# Substitutions in a minibinder against a Rhizocola hellebori peptidase domain protein

The target is the peptidase S24/S26A/S26B/S26C domain-containing protein from Rhizocola hellebori.

Target sequence: MVLLLARRVLLVVRVSGPSMLPTFEHGDAVLAVRRGLGKRLRPGDIVVCRLPPAARGPDSLVIKRIREVDSDQVFLVGDGPHSYDSRQFGPIAAGHVVGRVIAHLRL

Starting binder sequence: DEDDFDFVRVEDIIFFYDEDTGTVLLIGASREKILKILRSLFEQHADFLSEDQREKVESVLDNPGPEKEELEKALAMVIRVLLKKADAQ

Co-folded model of the target and the binder:
């Protein structure tokens, strides 16, 4: 039990679409760490999320930057000019954050 | 059609990193892919490793067929630095 709580899960994630331009391009790979209990989310973090139904977004995971954290809510923005994000659907509960991007991979 | 939305796909769950022991356990990804990931991370983050750690990682990257344990040790050195940076504010 204790050993499982100390473990971090690392994922390779493939980016699709233009919403994180110029930071990430379509087809880029990133290394993400799955969100662990007690880990703080901060403005500037790039995160992988599953959007709630109220956001009326895709069913798949999305990648966005946190612009603001307020209590247990995060305001998400894409870096690119055509991002569907919290500017349309408002902040979302932090529990929808699956992981945090920690590196851009050149594969 | 998902082609009309921005999204990401998880390609692999690559590994666990154990914060208590500082070790990596490789799961699911090919050794070739792990080497590419290690090389990419090393090229970007070598400055944060000690000279001894850099030598050890370079030894693994120069090996055409490293053992799983060698890959895990080298990756753990780099991942520790990345997580430390990511958790620091």
């Amino acid at each position: 039990m204790v050993l499982l709580l100390a473990r971090r899960v690392l994922l390779v994630v493939r980016v699709s679409g233009p919403s994180m331009l110029p930071t990430f391009e379509h087809g880029d790979a990133v290394l993400a760490v799955r969100r662990g209990l007690g880990k703080r989310l901060r403005p500037g973090d790039i995160v992988v999320c599953r959007l709630p139904p109220a956001a009326r977004g895709p069913d798949s995971l999305v990648i966005k930057r946190i612009r603001e954290v307020d209590s247990d809510q995060v305001f998400l923005v894409g870096d690119g000019p055509h991002s569907y994000d919290s500017r349309q659907f408002g902040p979302i509960a932090a529990g929808h954050v699956v992981g945090r991007v920690i590196a851009h991979l050149r594969l | 059609d998902e082609d009309d939305f921005d999204f990401v796909r998880v390609e692999d769950i690559i590994f666990f990193y154990d914060e208590d022991t500082g070790t990596v356990l490789l799961i699911g990804a090919s050794r070739e892919k792990i080497l590419k990931i290690l090389r990419s991370l090393f090229e970007q983050h070598a400055d944060f490793l000690s000279e001894d750690q850099r030598e050890k990682v370079e030894s693994v990257l120069d090996n055409p067929g490293p053992e799983k344990e060698e890959l895990e040790k080298a990756l753990a050195m780099v991942i520790r630095v990345l997580l430390k940076k990511a958790d620091a504010q």

All structures here, and all gains, losses and ties in binding, are computed estimates rather than measurements.

## Round 1: Q to N at position 89

The binder's terminal Q89 rests against target R42. Does the shorter asparagine make a better binder than the starting design?

No, the two are predicted to be on par. N89 hydrogen-bonds to target R42 through its backbone, apparently an even trade. The starting design remains the current lead.

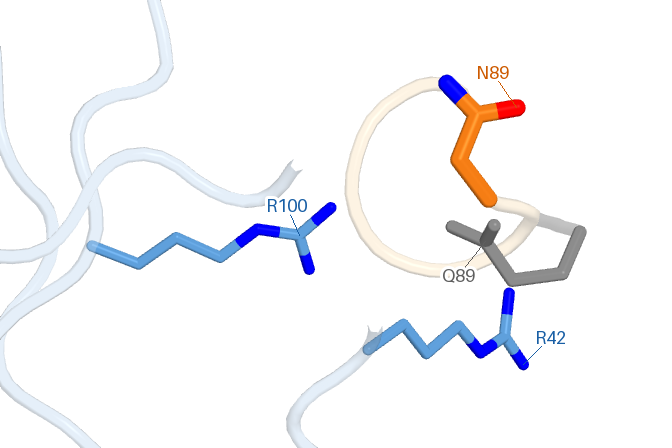
Q to N at position 89 near target R42 and R100, with the old side chain gray, the new one orange and target residues blue. Throughout, dashed lines are the polar contacts of just the one model drawn; some don't hold up in repeat predictions, and the text doesn't count them.

## Round 2: I to E at position 14

In the binder's first strand, I14 pairs with the backbone of target L10 and touches L11 and V12. Does glutamate improve or worsen binding?

It worsens predicted binding and is dropped. E14 touches target V9 and L11 but loses the backbone pairing. A charged group probably suits this hydrophobic stretch less well than isoleucine.

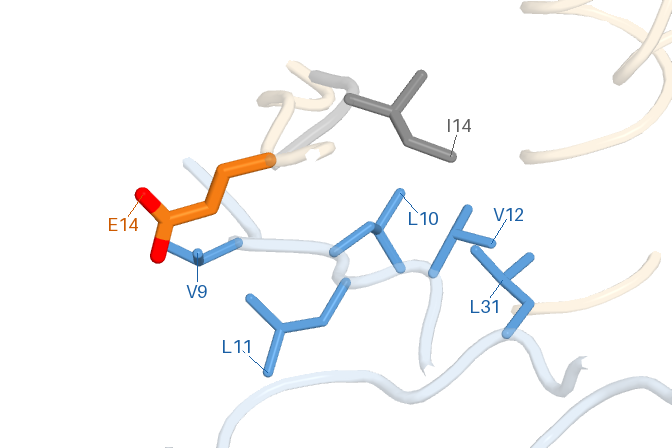
I to E at position 14, with target V9, L10, L11, V12 and L31.

## Round 3: E to G at position 11

Binder strand residue E11 lies against target V12 and R14, bonding to the backbone of the first and forming a salt bridge with the second. Is the glycine variant worth making for tighter binding?

Probably not, as modelled binding looks unchanged. G11 keeps only the backbone bond, which suggests that the side chain adds little.

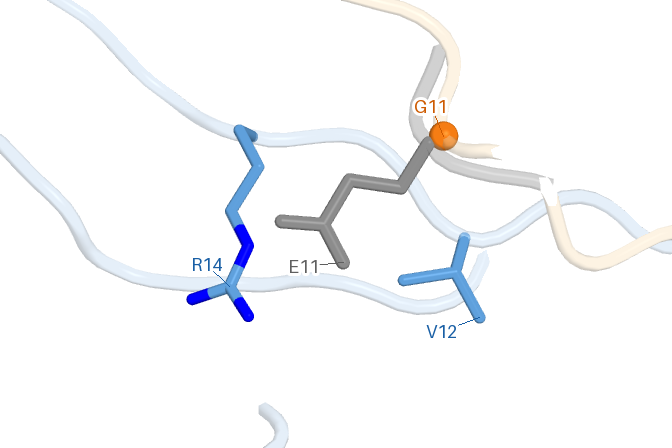
E to G at position 11, with target V12 and R14.

## Round 4: F to V at position 7

On the same strand, F7 pairs with the backbone of target S16 and contacts S16 and S60. Is binding weaker or stronger with valine?

Neither, by prediction. V7 trades those contacts for target P58, while binder V10 and L83 pick up target V13 and I102, respectively, perhaps compensating.

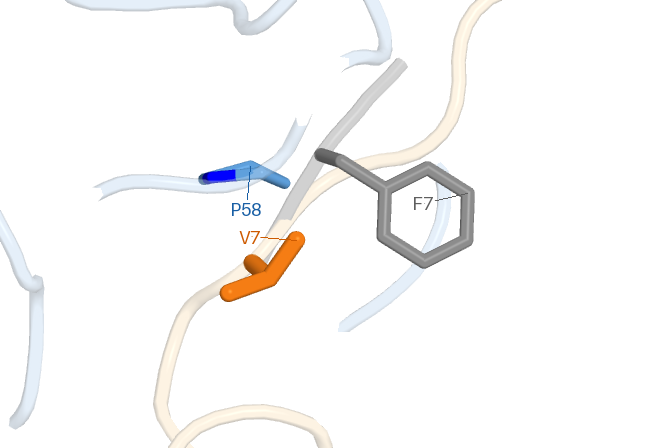
F to V at position 7 near target P58, with the old binder overlaid on the new pose.

## Round 5: D to E at position 6

Binder loop residue D6 touches target G17 and S19 and hydrogen-bonds to the S19 backbone. Should glutamate help the binder engage?

No, computed engagement seems unaffected. E6 touches target S19 and S83, forms a salt bridge with K64 and bonds to the Y84 backbone. Either acid seems able to find polar partners here.

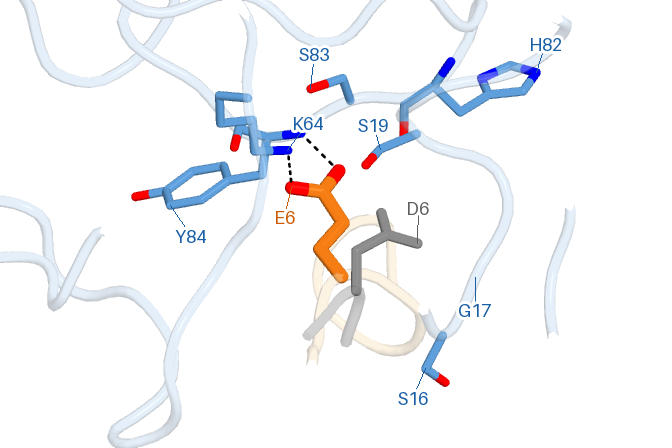
D to E at position 6, with target G17, S19, K64, S83 and Y84.

## Round 6: E to D at position 11

Binder E11 pairs with the target V12 backbone and offers its charge to R14. Does aspartate give a better binder than the current lead?

No, they come out level in the prediction. D11 retains both the backbone bond and the salt bridge. As with glycine, the side chain appears to matter little.

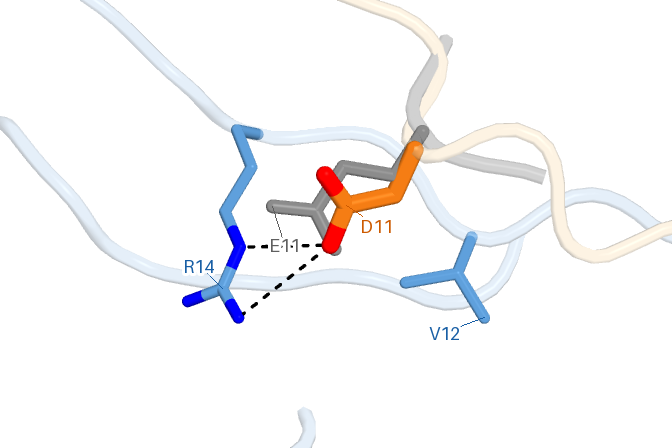
E to D at position 11, with target V12 and R14.

## Round 7: S to K at position 40

In the binder's first helix, S40 sits against target L105 and R106 and hydrogen-bonds to the R106 backbone. Is lysine an improvement or a setback for binding?

A large setback, according to the prediction, so serine stays. K40 contacts target L107 instead. Binder I37 loses target L105, and binder Q44 shifts its hydrogen bond from the backbone of target H104 to that of R106. The long, positive side chain probably cannot fit where serine does, disturbing the helix's seat on the target's tail.

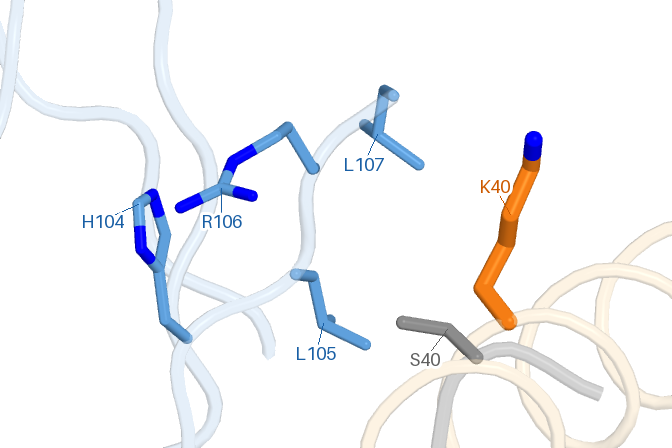
S to K at position 40, with target H104, L105, R106 and L107.

## Round 8: Q to R at position 89

The current lead is still the starting design, whose Q89 leans on target R42. Would an arginine variant be worth synthesizing for tighter binding?

Likely yes: predicted binding improves, and this becomes the current lead. R89 forms a salt bridge with target D45, hydrogen-bonds to the R40 backbone and uses its own backbone to bond to R42. It also lies along target R42 and R100, where the new bonds apparently outweigh the repulsion between like charges.

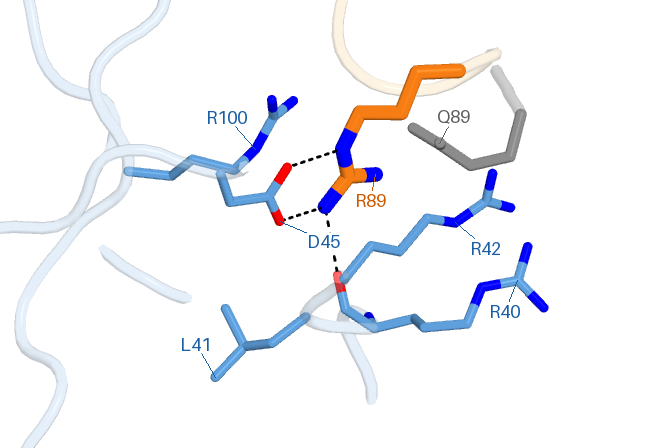
Q to R at position 89, with target R40, R42, D45 and R100.

## Round 9: D to Y at position 4

D4, in the binder's opening loop, has no lasting contact with the target. Weaker or stronger with tyrosine?

Neither is expected. Y4 only grazes target P58, so the ring probably buries too little surface to matter.

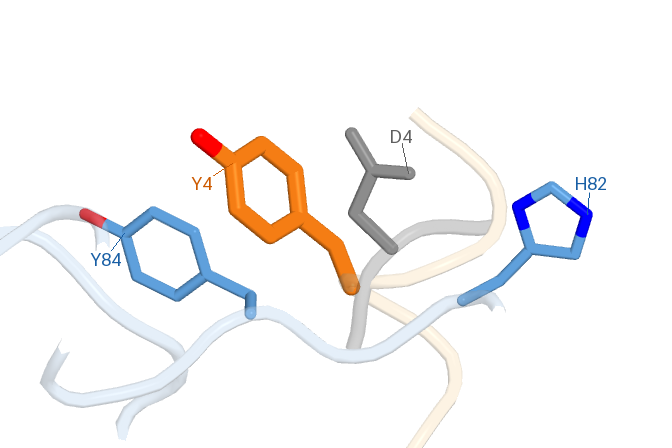
D to Y at position 4, with target H82 and Y84.

## Round 10: R to W at position 89

Binder R89 engages target R40, R42, D45 and R100. Would you expect tryptophan to help?

No, it is predicted to hinder binding, and arginine is kept. W89 rests on target R42 without the salt bridge or hydrogen bonds, although binder E19 gains a salt bridge with target K39. Bulk seems a poor replacement for arginine's polar contacts.

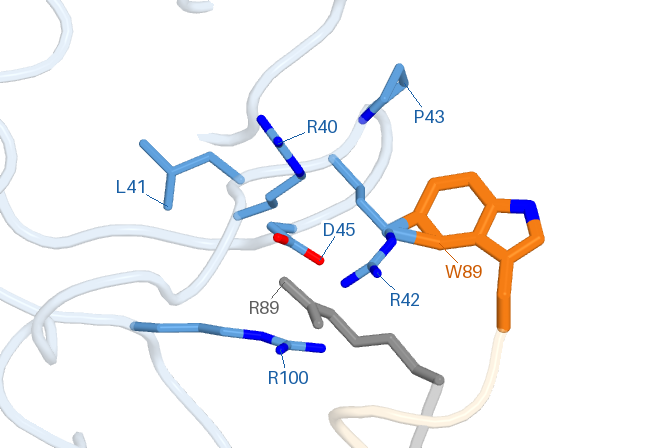
R to W at position 89, with target R40, R42, D45 and R100.

## Round 11: V to Y at position 10

Binder strand residue V10 touches target L11. Is the tyrosine version a better binder than the current lead?

No, their predicted binding is similar, and valine stays. Y10 reaches target V13 and L61 as well as L11. The ring seems to fit, but the contacts do not explain why it brings no gain.

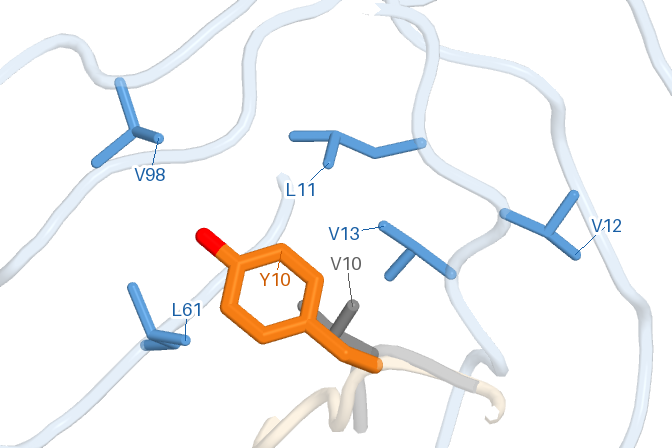
V to Y at position 10, with target L11, V13 and L61.

## Round 12: L to G at position 82

L82, in the binder's third helix, only brushes target L31, I102 and A103. Does glycine improve binding or worsen it?

It greatly worsens computed binding and is discarded. G82 keeps just a faint contact with target I102. Elsewhere, binder V8 loses target V62, binder Y17 stops resting on target R8, and binder R89 loses its bond to target R40. Leucine's light contacts hardly explain so large a drop; glycine may destabilize the helix or the binder's core.

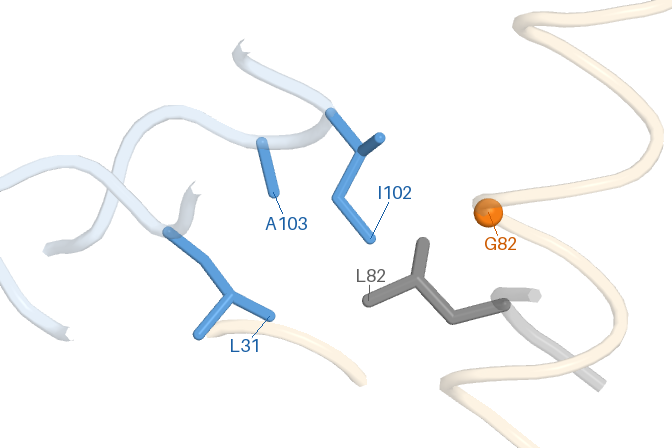
L to G at position 82, with target L31, I102 and A103.

## Round 13: I to Y at position 79

On the same helix, I79 sits against target L10. If tighter binding is the goal, is the tyrosine variant worth making?

No, it is predicted to bind far worse, so isoleucine remains. Y79 touches target R8, L10 and I102 and hydrogen-bonds to R8. Binder F15 loses its pairing with target L10, while binder F16 pairs with target R7. The larger, more polar ring may crowd this hydrophobic spot, though the contacts alone do not settle the cause.

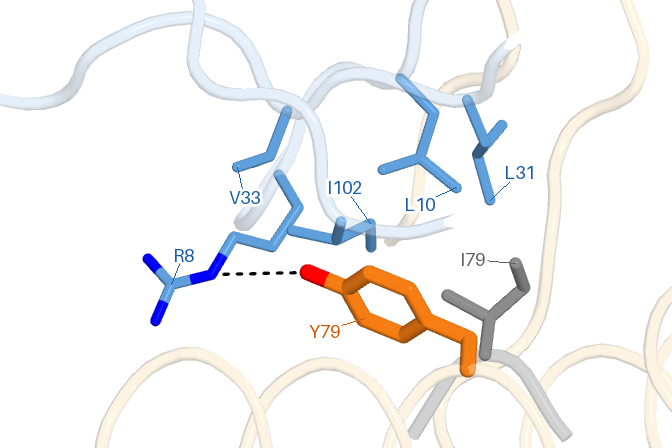
I to Y at position 79, with target R8, L10, L31, V33 and I102.

## Round 14: F to V at position 5

In the current lead, loop residue F5 lies against target G57, P58 and Y84. Does valine make binding weaker or stronger?

Neither, in the model. V5 merely skims target S16 and G17, suggesting that the ring's contacts are dispensable.

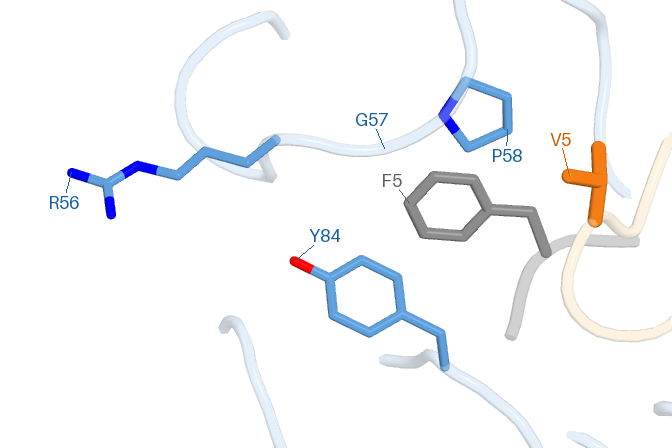
F to V at position 5, with target R56, G57, P58 and Y84.

## Round 15: F to Q at position 5

Binder F5 remains in place beside target G57, P58 and Y84. Might polar glutamine help engagement?

No, predicted engagement holds steady. Q5 makes only glancing contact with target S16, G17 and P18. Together with valine, this points to a tolerant position.

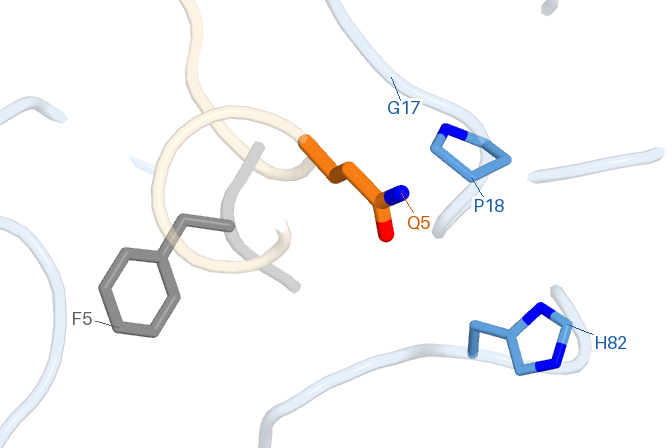
F to Q at position 5 near target G17, P18 and H82, with the old binder overlaid on the new pose.

## Round 16: Y to L at position 17

Binder strand residue Y17 lies against target R8 and pairs with its backbone. Does leucine make a better binder than the current lead?

Yes, it is the better binder by prediction, and it is carried forward. L17 contacts target A6, as does binder F15, which lets go of target L10. Binder F16 leaves target V9 and now pairs with the backbones of R7 and R8. Binder I14 and D12 gain contact with target L10 and V12, respectively. The benefit may come from the strand settling differently as much as from leucine's own hydrophobic contact.

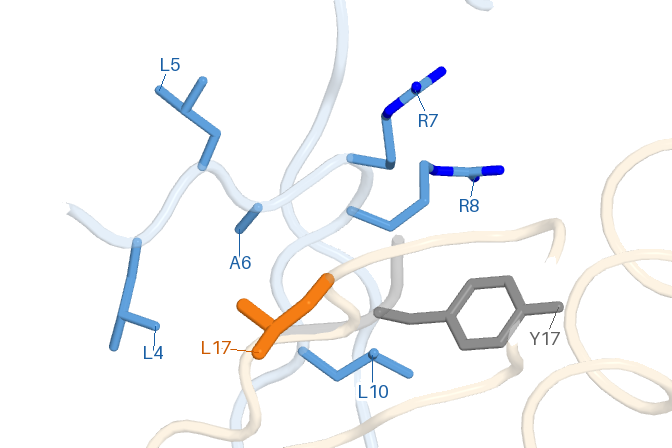
Y to L at position 17, with target A6, R7, R8 and L10.

## What does this target want from a binder?

The best design combines Q to R at position 89 with Y to L at position 17. It is predicted to bind far better than the start, with a confidently modelled interface.

Final binder sequence: DEDDFDFVRVEDIIFFLDEDTGTVLLIGASREKILKILRSLFEQHADFLSEDQREKVESVLDNPGPEKEELEKALAMVIRVLLKKADAR

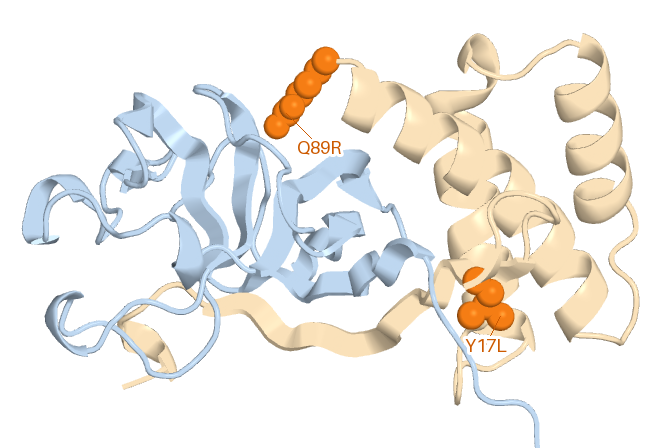
The final complex, with the target pale blue, the binder pale orange and the side chains that differ from the start as orange spheres.

The predictions favor a binder strand, spanning positions 7 to 17, that pairs with the target backbone between R7 and S16. Hydrophobic side chains support it: binder V8 nestles among target V13, V15, L61 and I63, though it is never varied. Isoleucine is favored over glutamate at binder position 14, and leucine over tyrosine at 17.

On the binder's helices, the predictions favor a small hydrogen-bonding serine at 40 against the target's tail, an aliphatic isoleucine at 79 against target L10, and a helix-supporting leucine at 82. At binder position 89 they favor arginine, the only residue tried there that forms a salt bridge with target D45.

Binder positions 4, 5, 6, 7, 10 and 11 accept the substitutions tried with no clear change in predicted binding. The ones most to avoid are lysine at 40, tyrosine at 79 and glycine at 82, followed by glutamate at 14 and tryptophan in place of arginine at 89.